Student: A lysine on one of the target's strands meets two of the binder's helices at once. The target is a bacterial nuclear transport factor 2 family protein, and the design is an 80-residue minibinder.

Target: MSLSIQHQLSDKNESEQCAILSDILNRLFIGDIAVETLFRADYQQNTDGKTLDLVDFKQHVSFLRQHVSKIQFNVVDVCLHENRLGERHFVTITHLDQTESQLEVYMFIRFRDQKIESTHEVTRLISGNIIDRELASAVA

Starting binder: GAFERELDELARIVGRVQDLIEAGGPHYARAMRIAERLLRRIRRAERAGHAEDNSLQIIAFKARSDHKWLRRELARQRAQ

Predicted complex (target, then binder):
Amino acid sequence: MSLSIQHQLSDKNESEQCAILSDILNRLFIGDIAVETLFRADYQQNTDGKTLDLVDFKQHVSFLRQHVSKIQFNVVDVCLHENRLGERHFVTITHLDQTESQLEVYMFIRFRDQKIESTHEVTRLISGNIIDRELASAVA
Amino acid sequence: GAFERELDELARIVGRVQDLIEAGGPHYARAMRIAERLLRRIRRAERAGHAEDNSLQIIAFKARSDHKWLRRELARQRAQ
């Protein structure tokens, strides 16, 4: 049985939790972690006012892998309490032409039965192309 | 060149659609009309030989996703 995000973060200090969650997000994007091991089938995401489901999320991740050179996630704030996780992270997108965009993401995550049931997130473009704003939230 | 200027304009229009989505349900009909015009311009650029441009493909993905989402939400609102 794989360890849930809640189990991996338990009994860790904040710095350790940020590093673990950063690793999970980075590995999820490159396909090293199967989406179904972390997310419920009935997953719902609200990103900047749009509600998306697991199919939409998987299509977005697949699209990103094909259209950017690299995406890197860096979690800088995390708070876990019972079935709720609040976190803030930065996303750096490197495009095929090597230009970069950076975004800040604020996210609240709810778990059910040790998997992600829903996320609510907002994104903020720090630098780069405005179109990248929606790309940064692909990986909860 | 002319295509690069069009890409910049298309990106701005994507931003307008997103702003209206974030503003909430009363704005979805306007967002939808803008998204439809956006898609027509995207298809024109594709037919003009730019279909394989990576930036245009990213813009098109977002625009088509927003259009599909808005269609669903507007249908839901009308069913109320």
């Amino acid at each position: 049985m794989s360890l849930s995000i809640q189990h991996q973060l338990s009994d860790k200090n904040e710095s350790e939790q940020c590093a673990i969650l950063s690793d999970i997000l980075n590995r999820l994007f490159i396909g090293d972690i199967a989406v179904e091991t972390l997310f419920r089938a009935d997953y719902q995401q609200n990103t900047d006012g749009k509600t998306l489901d697991l199919v939409d999320f998987k299509q977005h991740v697949s699209f990103l892998r094909q259209h950017v050179s690299k995406i890197q996630f860096n979690v800088v704030d995390v708070c876990l309490h019972e079935n709720r996780l609040g976190e803030r992270h930065f996303v750096t997108i490197t495009h095929l032409d090597q230009t970069e965009s950076q975004l800040e993401v604020y996210m609240f995550i709810r778990f059910r039965d040790q998997k992600i049931e829903s996320t609510h997130e907002v994104t903020r473009l720090i630098s780069g192309n405005i179109i990248d704003r929606e790309l940064a939230s692909a990986v909860a | 060149g002319a295509f690069e200027r069009e890409l910049d304009e298309l990106a701005r229009i994507v931003g307008r659609v997103q702003d209206l989505i974030e503003a909430g349900g009363p704005h979805y009909a306007r967002a939808m009309r803008i998204a439809e015009r956006l898609l027509r311009r995207i298809r024109r650029a594709e037919r003009a030989g730019h279909a394989e441009d990576n930036s245009l493909q990213i813009i098109a993905f977002k625009a088509r996703s927003d259009h599909k989402w808005l269609r669903r939400e507007l249908a839901r609102q009308r069913a109320q």

Tutor: That is target Lys50. All structures and binding outcomes here are computed, not measured. Each candidate changes the incumbent, the best binder so far, and is compared with it.

Student: In binder helix 3, Asn54 hydrogen-bonds to the backbone of target His67 and touches target Leu96, while Ile59 rests on target Ile131. Should I expect N54D/I59E to boost binding?

Tutor: No, expect a steep decline. No reliable bound arrangement emerges, so the new contacts are unknown. Placing acids beside hydrophobic side chains is probably costly.

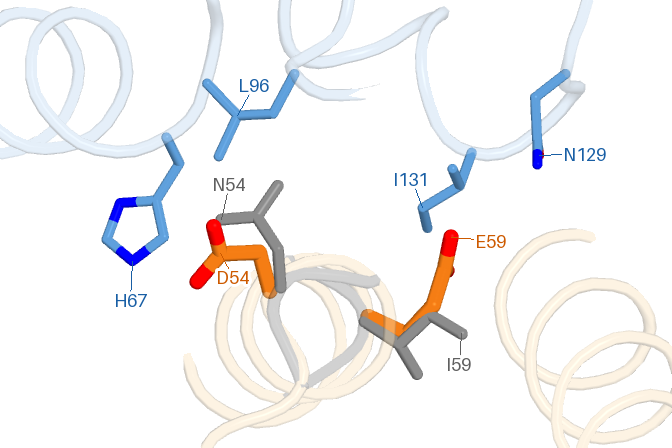
N54D/I59E overlaid on the incumbent's pose near target His67, Leu96 and Ile131, with old side chains gray, new ones orange and target residues blue. Dashes in these pictures mark polar contacts in a single prediction; some don't hold up in repeat predictions, and the text doesn't count them.

Student: Binder Glu22, in helix 1, pairs with target Arg133 beside Asp48. In helix 3, Phe61 lies against target His60 and Phe63, and Ser65 hydrogen-bonds to target Lys50. What is the impact of E22L/F61W/S65E?

Tutor: Predicted binding strength decreases sharply. The tryptophan adds target Ala138, but the salt bridge and hydrogen bond vanish, and the new glutamate may repel nearby target Asp56.

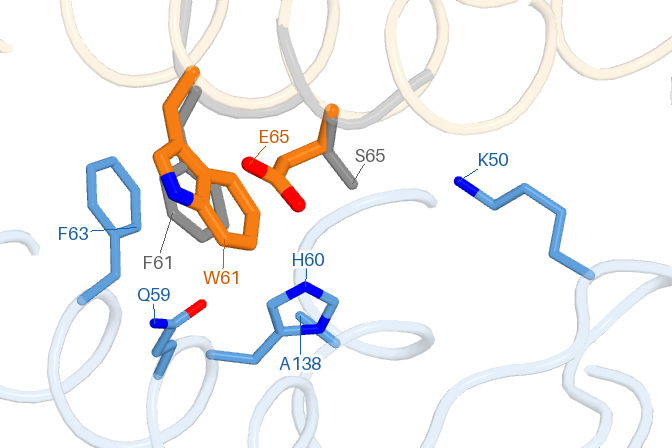
F61W/S65E with target Lys50, His60, Phe63 and Ala138.

Student: Binder Trp69, in helix 3, covers target Lys50 and bonds to the backbone of target Thr51. How does F61Y/W69Q affect complex formation?

Tutor: It is predicted to be disfavoured. The tyrosine hydrogen-bonds to target His60 and the glutamine to target Gly49 and Thr51, but bonds that compete with water may not repay losing a broad ring.

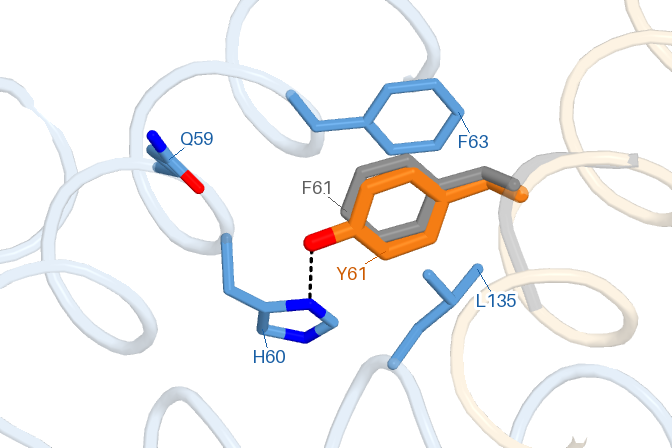
F61Y with target His60 and Phe63.

Student: How does E22D/F61W/S65V change binding, at the positions facing target Arg133, Phe63 and Lys50?

Tutor: It badly erodes modelled binding. Aspartate keeps the salt bridge and tryptophan reaches target Glu134 and Leu135, but valine cannot make serine's hydrogen bond. Binder Trp69 also loses its bond to target Thr51, suggesting a shifted helix.

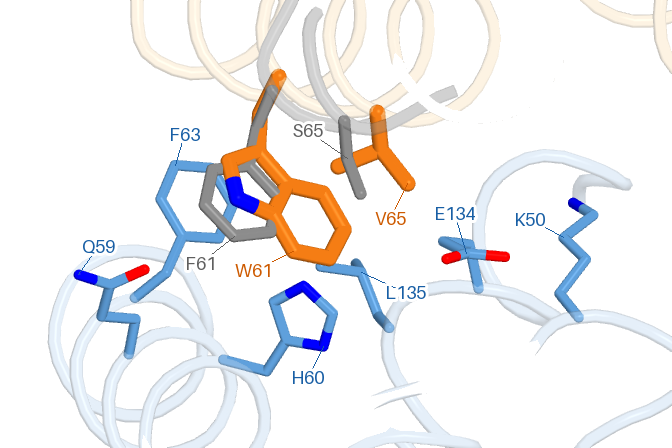
F61W/S65V with target Lys50, His60, Phe63 and Glu134.

Student: Binder Ala11, in helix 1, grazes target Asn129 and Ile130. Binder Ile58, in helix 3, nestles among target Phe63, His67 and Leu135. Is A11Q/I58R a stronger binder?

Tutor: No, it is predicted to be weaker. Glutamine bonds to target Asn129, and arginine trades target His67 for His95. This largely hydrophobic patch probably suits a charge poorly.

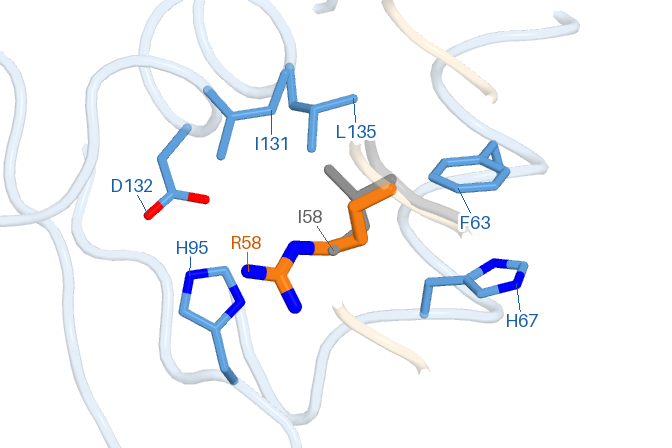
I58R with target Phe63, His67, His95 and Leu135.

Student: Binder Asp66, in helix 3, forms a salt bridge with target Lys50. Should I expect a boost from A11T/F61W/D66E?

Tutor: No, expect a decline. Threonine meets target Ile131 and tryptophan adds target Leu135 and Ala140. However, the longer acid loses the bridge and sits near target Glu134, so reach may matter as well as charge.

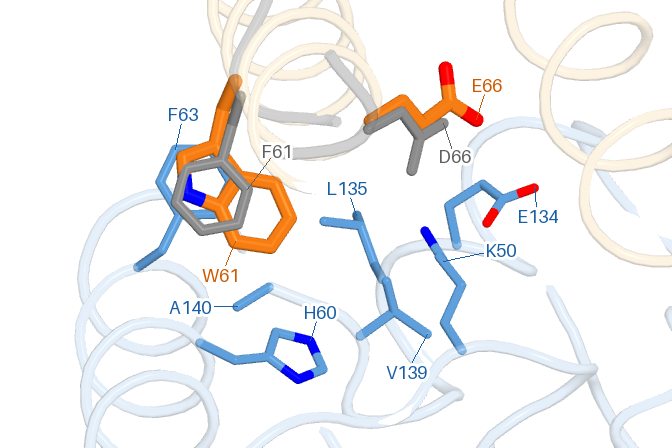
F61W/D66E with target Lys50, Phe63, Glu134 and Leu135.

Student: Binder Ile21, in helix 1, leans on target Lys50. What does I21E/I58W/D66Y do, altering two of that lysine's partners and the hydrophobic patch?

Tutor: Predicted binding strength falls greatly, with no dependable placement of the binder. Crowding in the patch and loss of the lysine's contacts are both plausible causes.

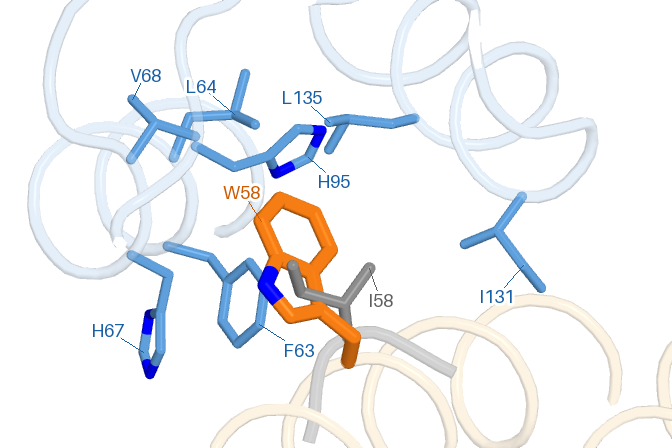
I58W with target Phe63, His67 and Leu135.

Student: Binder Arg72, in helix 3, only brushes target Asp56. What is the outcome of I58E/R72K, which also replaces the isoleucine against target Phe63?

Tutor: Complex formation is predicted to be disfavoured. The lysine finds no lasting partner. Glutamate bonds to target His95 but lies near target Asp132. Candidates with either charge at binder position 58 fall behind, which suggests a hydrophobic preference.

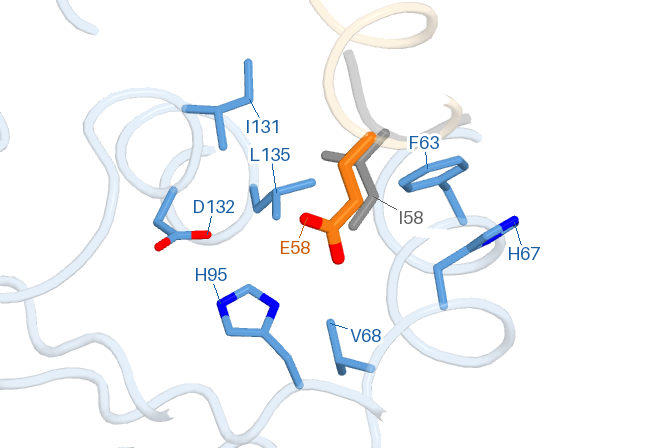
I58E with target Phe63, His95 and Asp132.

Student: Binder Asp19, in helix 1, skims target Arg133. Binder Lys62, in helix 3, pairs with target Glu134 but sits near the positive target Lys50. How does D19E/K62F change binding?

Tutor: It boosts predicted binding and becomes the incumbent, with both changes carried forward. Binder Phe62 spreads over target Glu134, Leu135 and Ala138, while the glutamate makes no steady contact. Added packing and relief of repulsion probably outweigh the lost bridge, though neither change is tested alone.

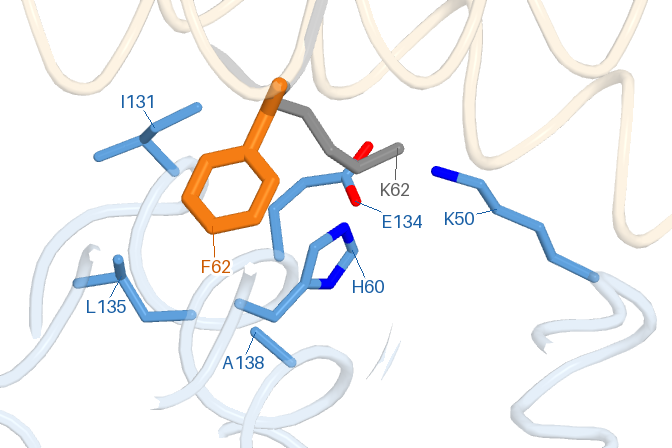
K62F with target Lys50, Glu134, Leu135 and Ala138.

Student: I21L/E22P/F62A replaces that ring and the helix 1 partners of target Lys50 and Arg133. Is it stronger?

Tutor: No, it is modelled as weaker. Alanine hardly reaches target Glu134, leucine only grazes target Lys50 and Asp48, and proline gives up the salt bridge. Lost packing is a likely cause, and proline may also distort the helix.

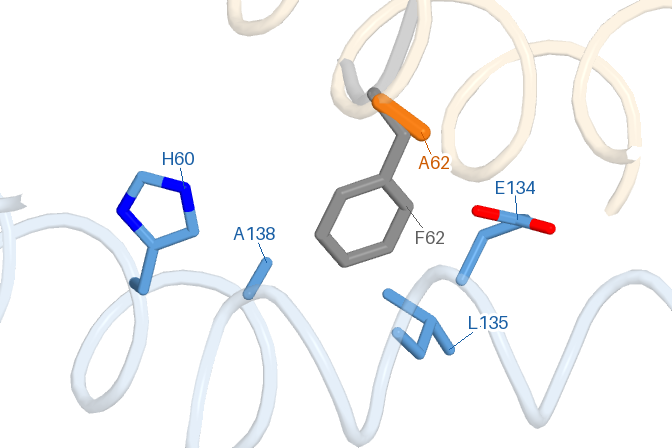
F62A with target Glu134, Leu135 and Ala138.

Student: Should I expect a boost from N54D/D66S, where the binder holds target His67 and Lys50?

Tutor: No, expect a large decline. Binder Asp54 loses the bond to the target His67 backbone, perhaps because aspartate lacks asparagine's hydrogen-bond donor. Serine still bonds to target Lys50, but without a complementary charge.

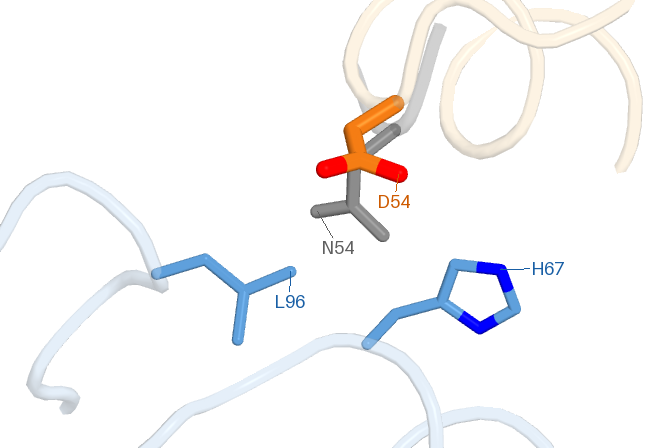
N54D with target His67 and Leu96.

Student: What is the impact of E22L/F62V/S65K, replacing partners of target Arg133, Leu135 and Lys50?

Tutor: Computed binding strength decreases sharply. Leucine cannot form the salt bridge, valine touches only target Glu134, and lysine bonds to target His60 instead of Lys50. Valine seems too short to do the ring's job, although the other losses may contribute.

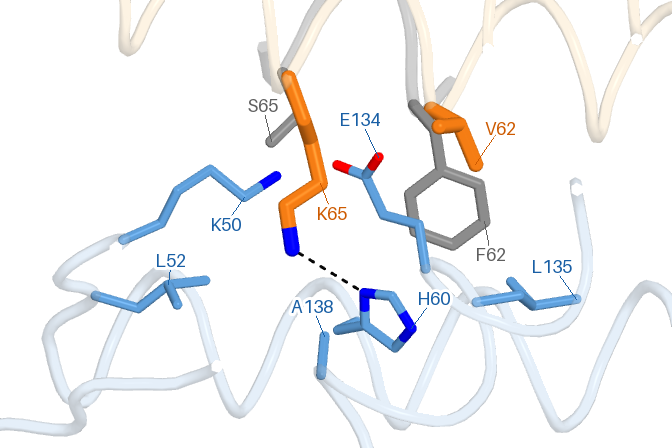
F62V/S65K with target Lys50, His60 and Glu134.

Student: F61L/F62S/W69Q removes the binder rings lying on target Phe63, Leu135 and Lys50. What happens to complex formation?

Tutor: It is predicted to be strongly disfavoured. There is no trustworthy pose to inspect, but helix 3 presumably loses much of its packing surface.

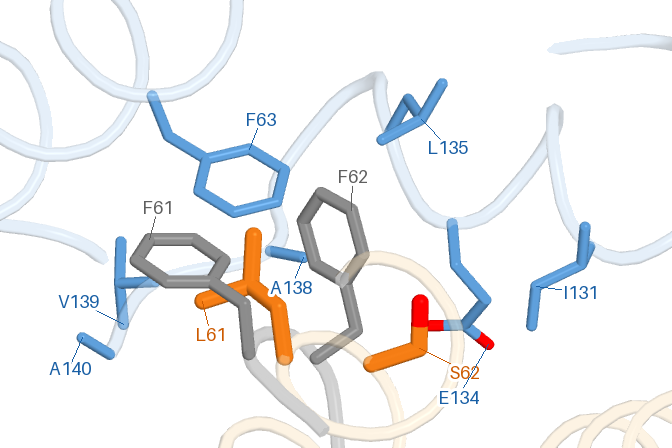
F61L/F62S with target Phe63, Glu134, Leu135 and Ala138.

Student: How does I21F/E22V/F62K change binding? Those positions currently meet target Lys50, Arg133 and the Leu135 patch.

Tutor: It erodes predicted binding. The new phenylalanine keeps contact with target Lys50, but valine loses the bridge to target Arg133. Binder Lys62 regains its bridge to target Glu134, along with the unfavourable approach to target Lys50, and misses target Leu135 and Ala138. That fits a preference for the ring there.

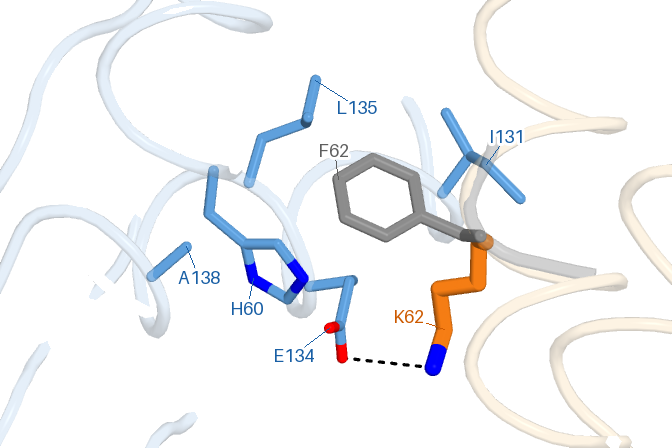
F62K with target Ile131, Glu134, Leu135 and Ala138.

Student: Binder Gln18, in helix 1, now rests on target Glu134, Ala11 skims the target's Asn129 loop, and Phe61 still meets target His60 and Phe63. Is A11F/Q18N/F61Y stronger?

Tutor: No, it is expected to be weaker. Phenylalanine lies against target Asn129 and Ile131, asparagine bonds to target Glu134, and tyrosine bonds to target His60. These contacts don't explain the decline.

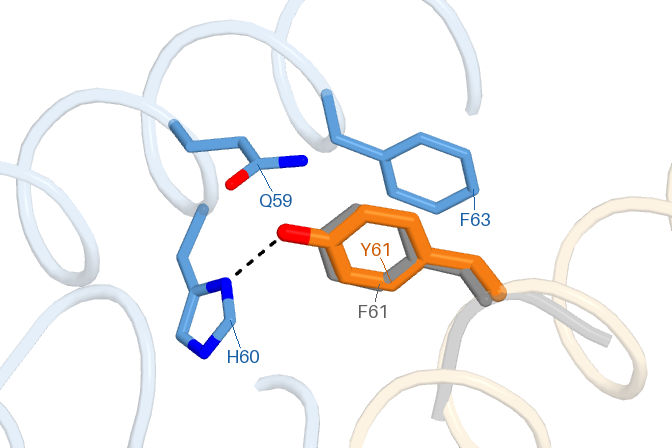
F61Y with target Gln59, His60 and Phe63.

Student: Binder Gly15, in helix 1, scarcely reaches target Ile130, and Glu73, in helix 3, grazes target Thr51. Should I expect a boost from G15A/D66Q/E73W, which also replaces the acid paired with target Lys50?

Tutor: No, expect a steep decline. Alanine settles against target Ile130, but tryptophan finds no stable contact and glutamine drops the salt bridge. That lost pairing is a likely contributor.

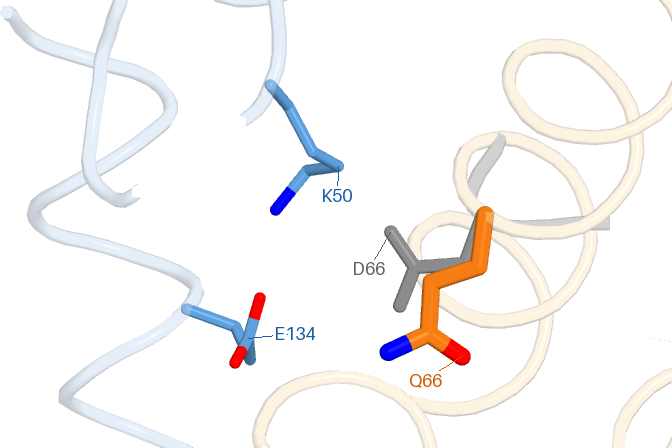
D66Q with target Lys50 and Glu134.

Student: Binder Ser55, in helix 3, has no regular partner, while Trp69 covers target Lys50 and hydrogen-bonds to target Thr51. What is the impact of G15A/S55R/W69F?

Tutor: Predicted binding strength increases, and all three changes pass into the new incumbent. Alanine meets target Ile130, arginine stays unengaged, and phenylalanine lies over target Lys50 and Thr51. Nearby, binder Ser65 gains a bond to target His60, binder Lys68 a salt bridge to target Asp56, and binder Arg72 a bond to the target Thr51 backbone. The smaller ring may let the helix seat better, but no single change can take the credit.

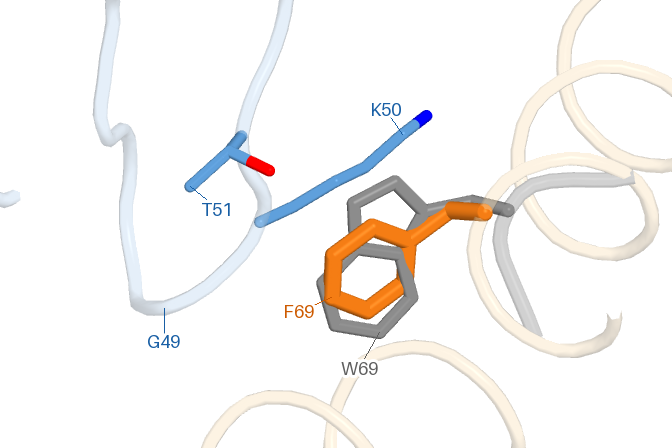
W69F with target Gly49, Lys50 and Thr51.

Student: Binder Val14, in helix 1, touches target Ile131. What is the outcome of V14L/F61L/S65A, which also replaces the ring and hydroxyl facing target His60?

Tutor: Complex formation is predicted to be heavily disfavoured, and the binder's position becomes uncertain. Alanine cannot supply serine's hydrogen bonds, and leucine may be a poor substitute among the target's aromatic rings.

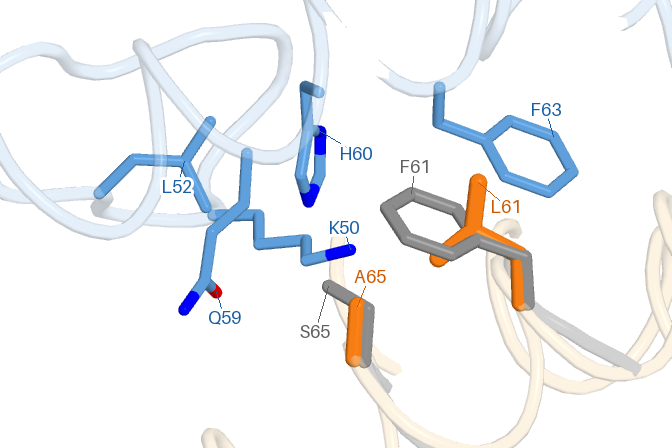
F61L/S65A overlaid on the incumbent's pose near target Lys50, His60 and Phe63.

Student: In binder helix 3, Gln57 hydrogen-bonds to target His67 and Lys68 pairs with target Asp56. How does Q57Y/F61Y/K68Y change binding?

Tutor: It severely erodes modelled binding, leaving no credible pose. Bulky tyrosines may disrupt both polar contacts, though the three effects can't be separated.

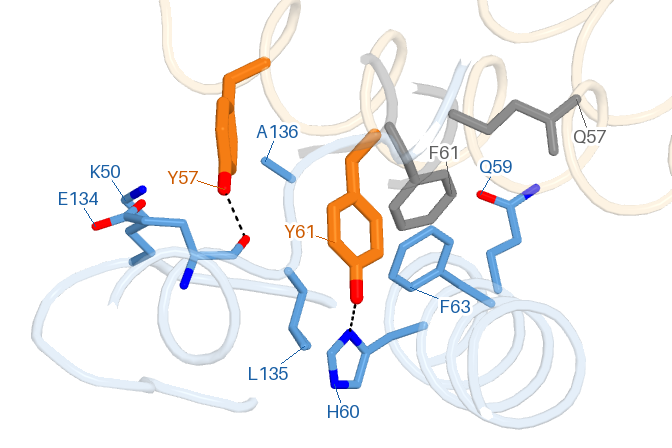
Q57Y/F61Y with target Gln59, His60, Phe63 and Leu135.

Student: Which design is best overall?

Tutor: The incumbent carrying G15A/D19E/S55R/K62F/W69F. It has a confidently modelled interface and is predicted to bind far better than the start.

Final binder: GAFERELDELARIVARVQELIEAGGPHYARAMRIAERLLRRIRRAERAGHAEDNRLQIIAFFARSDHKFLRRELARQRAQ

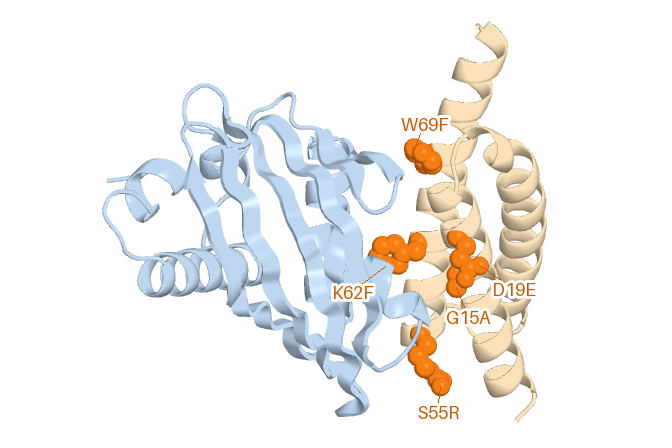
The final complex, with the target pale blue, the binder pale orange and side chains that differ from the start as orange spheres.

Student: What does this target want from a binder?

Tutor: The changes come in groups, so each positional preference is an inference. The predictions favour a hydrophobic face on binder helix 3: Ile58 against target Phe63 and His67, Phe61 against target His60 and Phe63, Phe62 across target Glu134, Leu135 and Ala138, and Phe69 over target Lys50 and Thr51.

Around that face, they favour polar side chains of suitable reach. Binder Asn54 and Gln57 hold target His67, binder Ser65 and Asp66 hold target Lys50, and binder Lys68 and Arg72 meet target Asp56 and Thr51. Helix 1 adds binder Val14 and Ala15 against target Ile131 and Ile130, binder Ile21 against target Lys50, and binder Glu22 paired with target Arg133.

On the binder, the predictions argue against an acid at 54, charge at 58, small side chains at 62, and replacing Glu22, Ser65 or Asp66. Every candidate with tryptophan, tyrosine or leucine at 61 also falls behind, even when it adds contacts, so plain phenylalanine is the favoured choice there.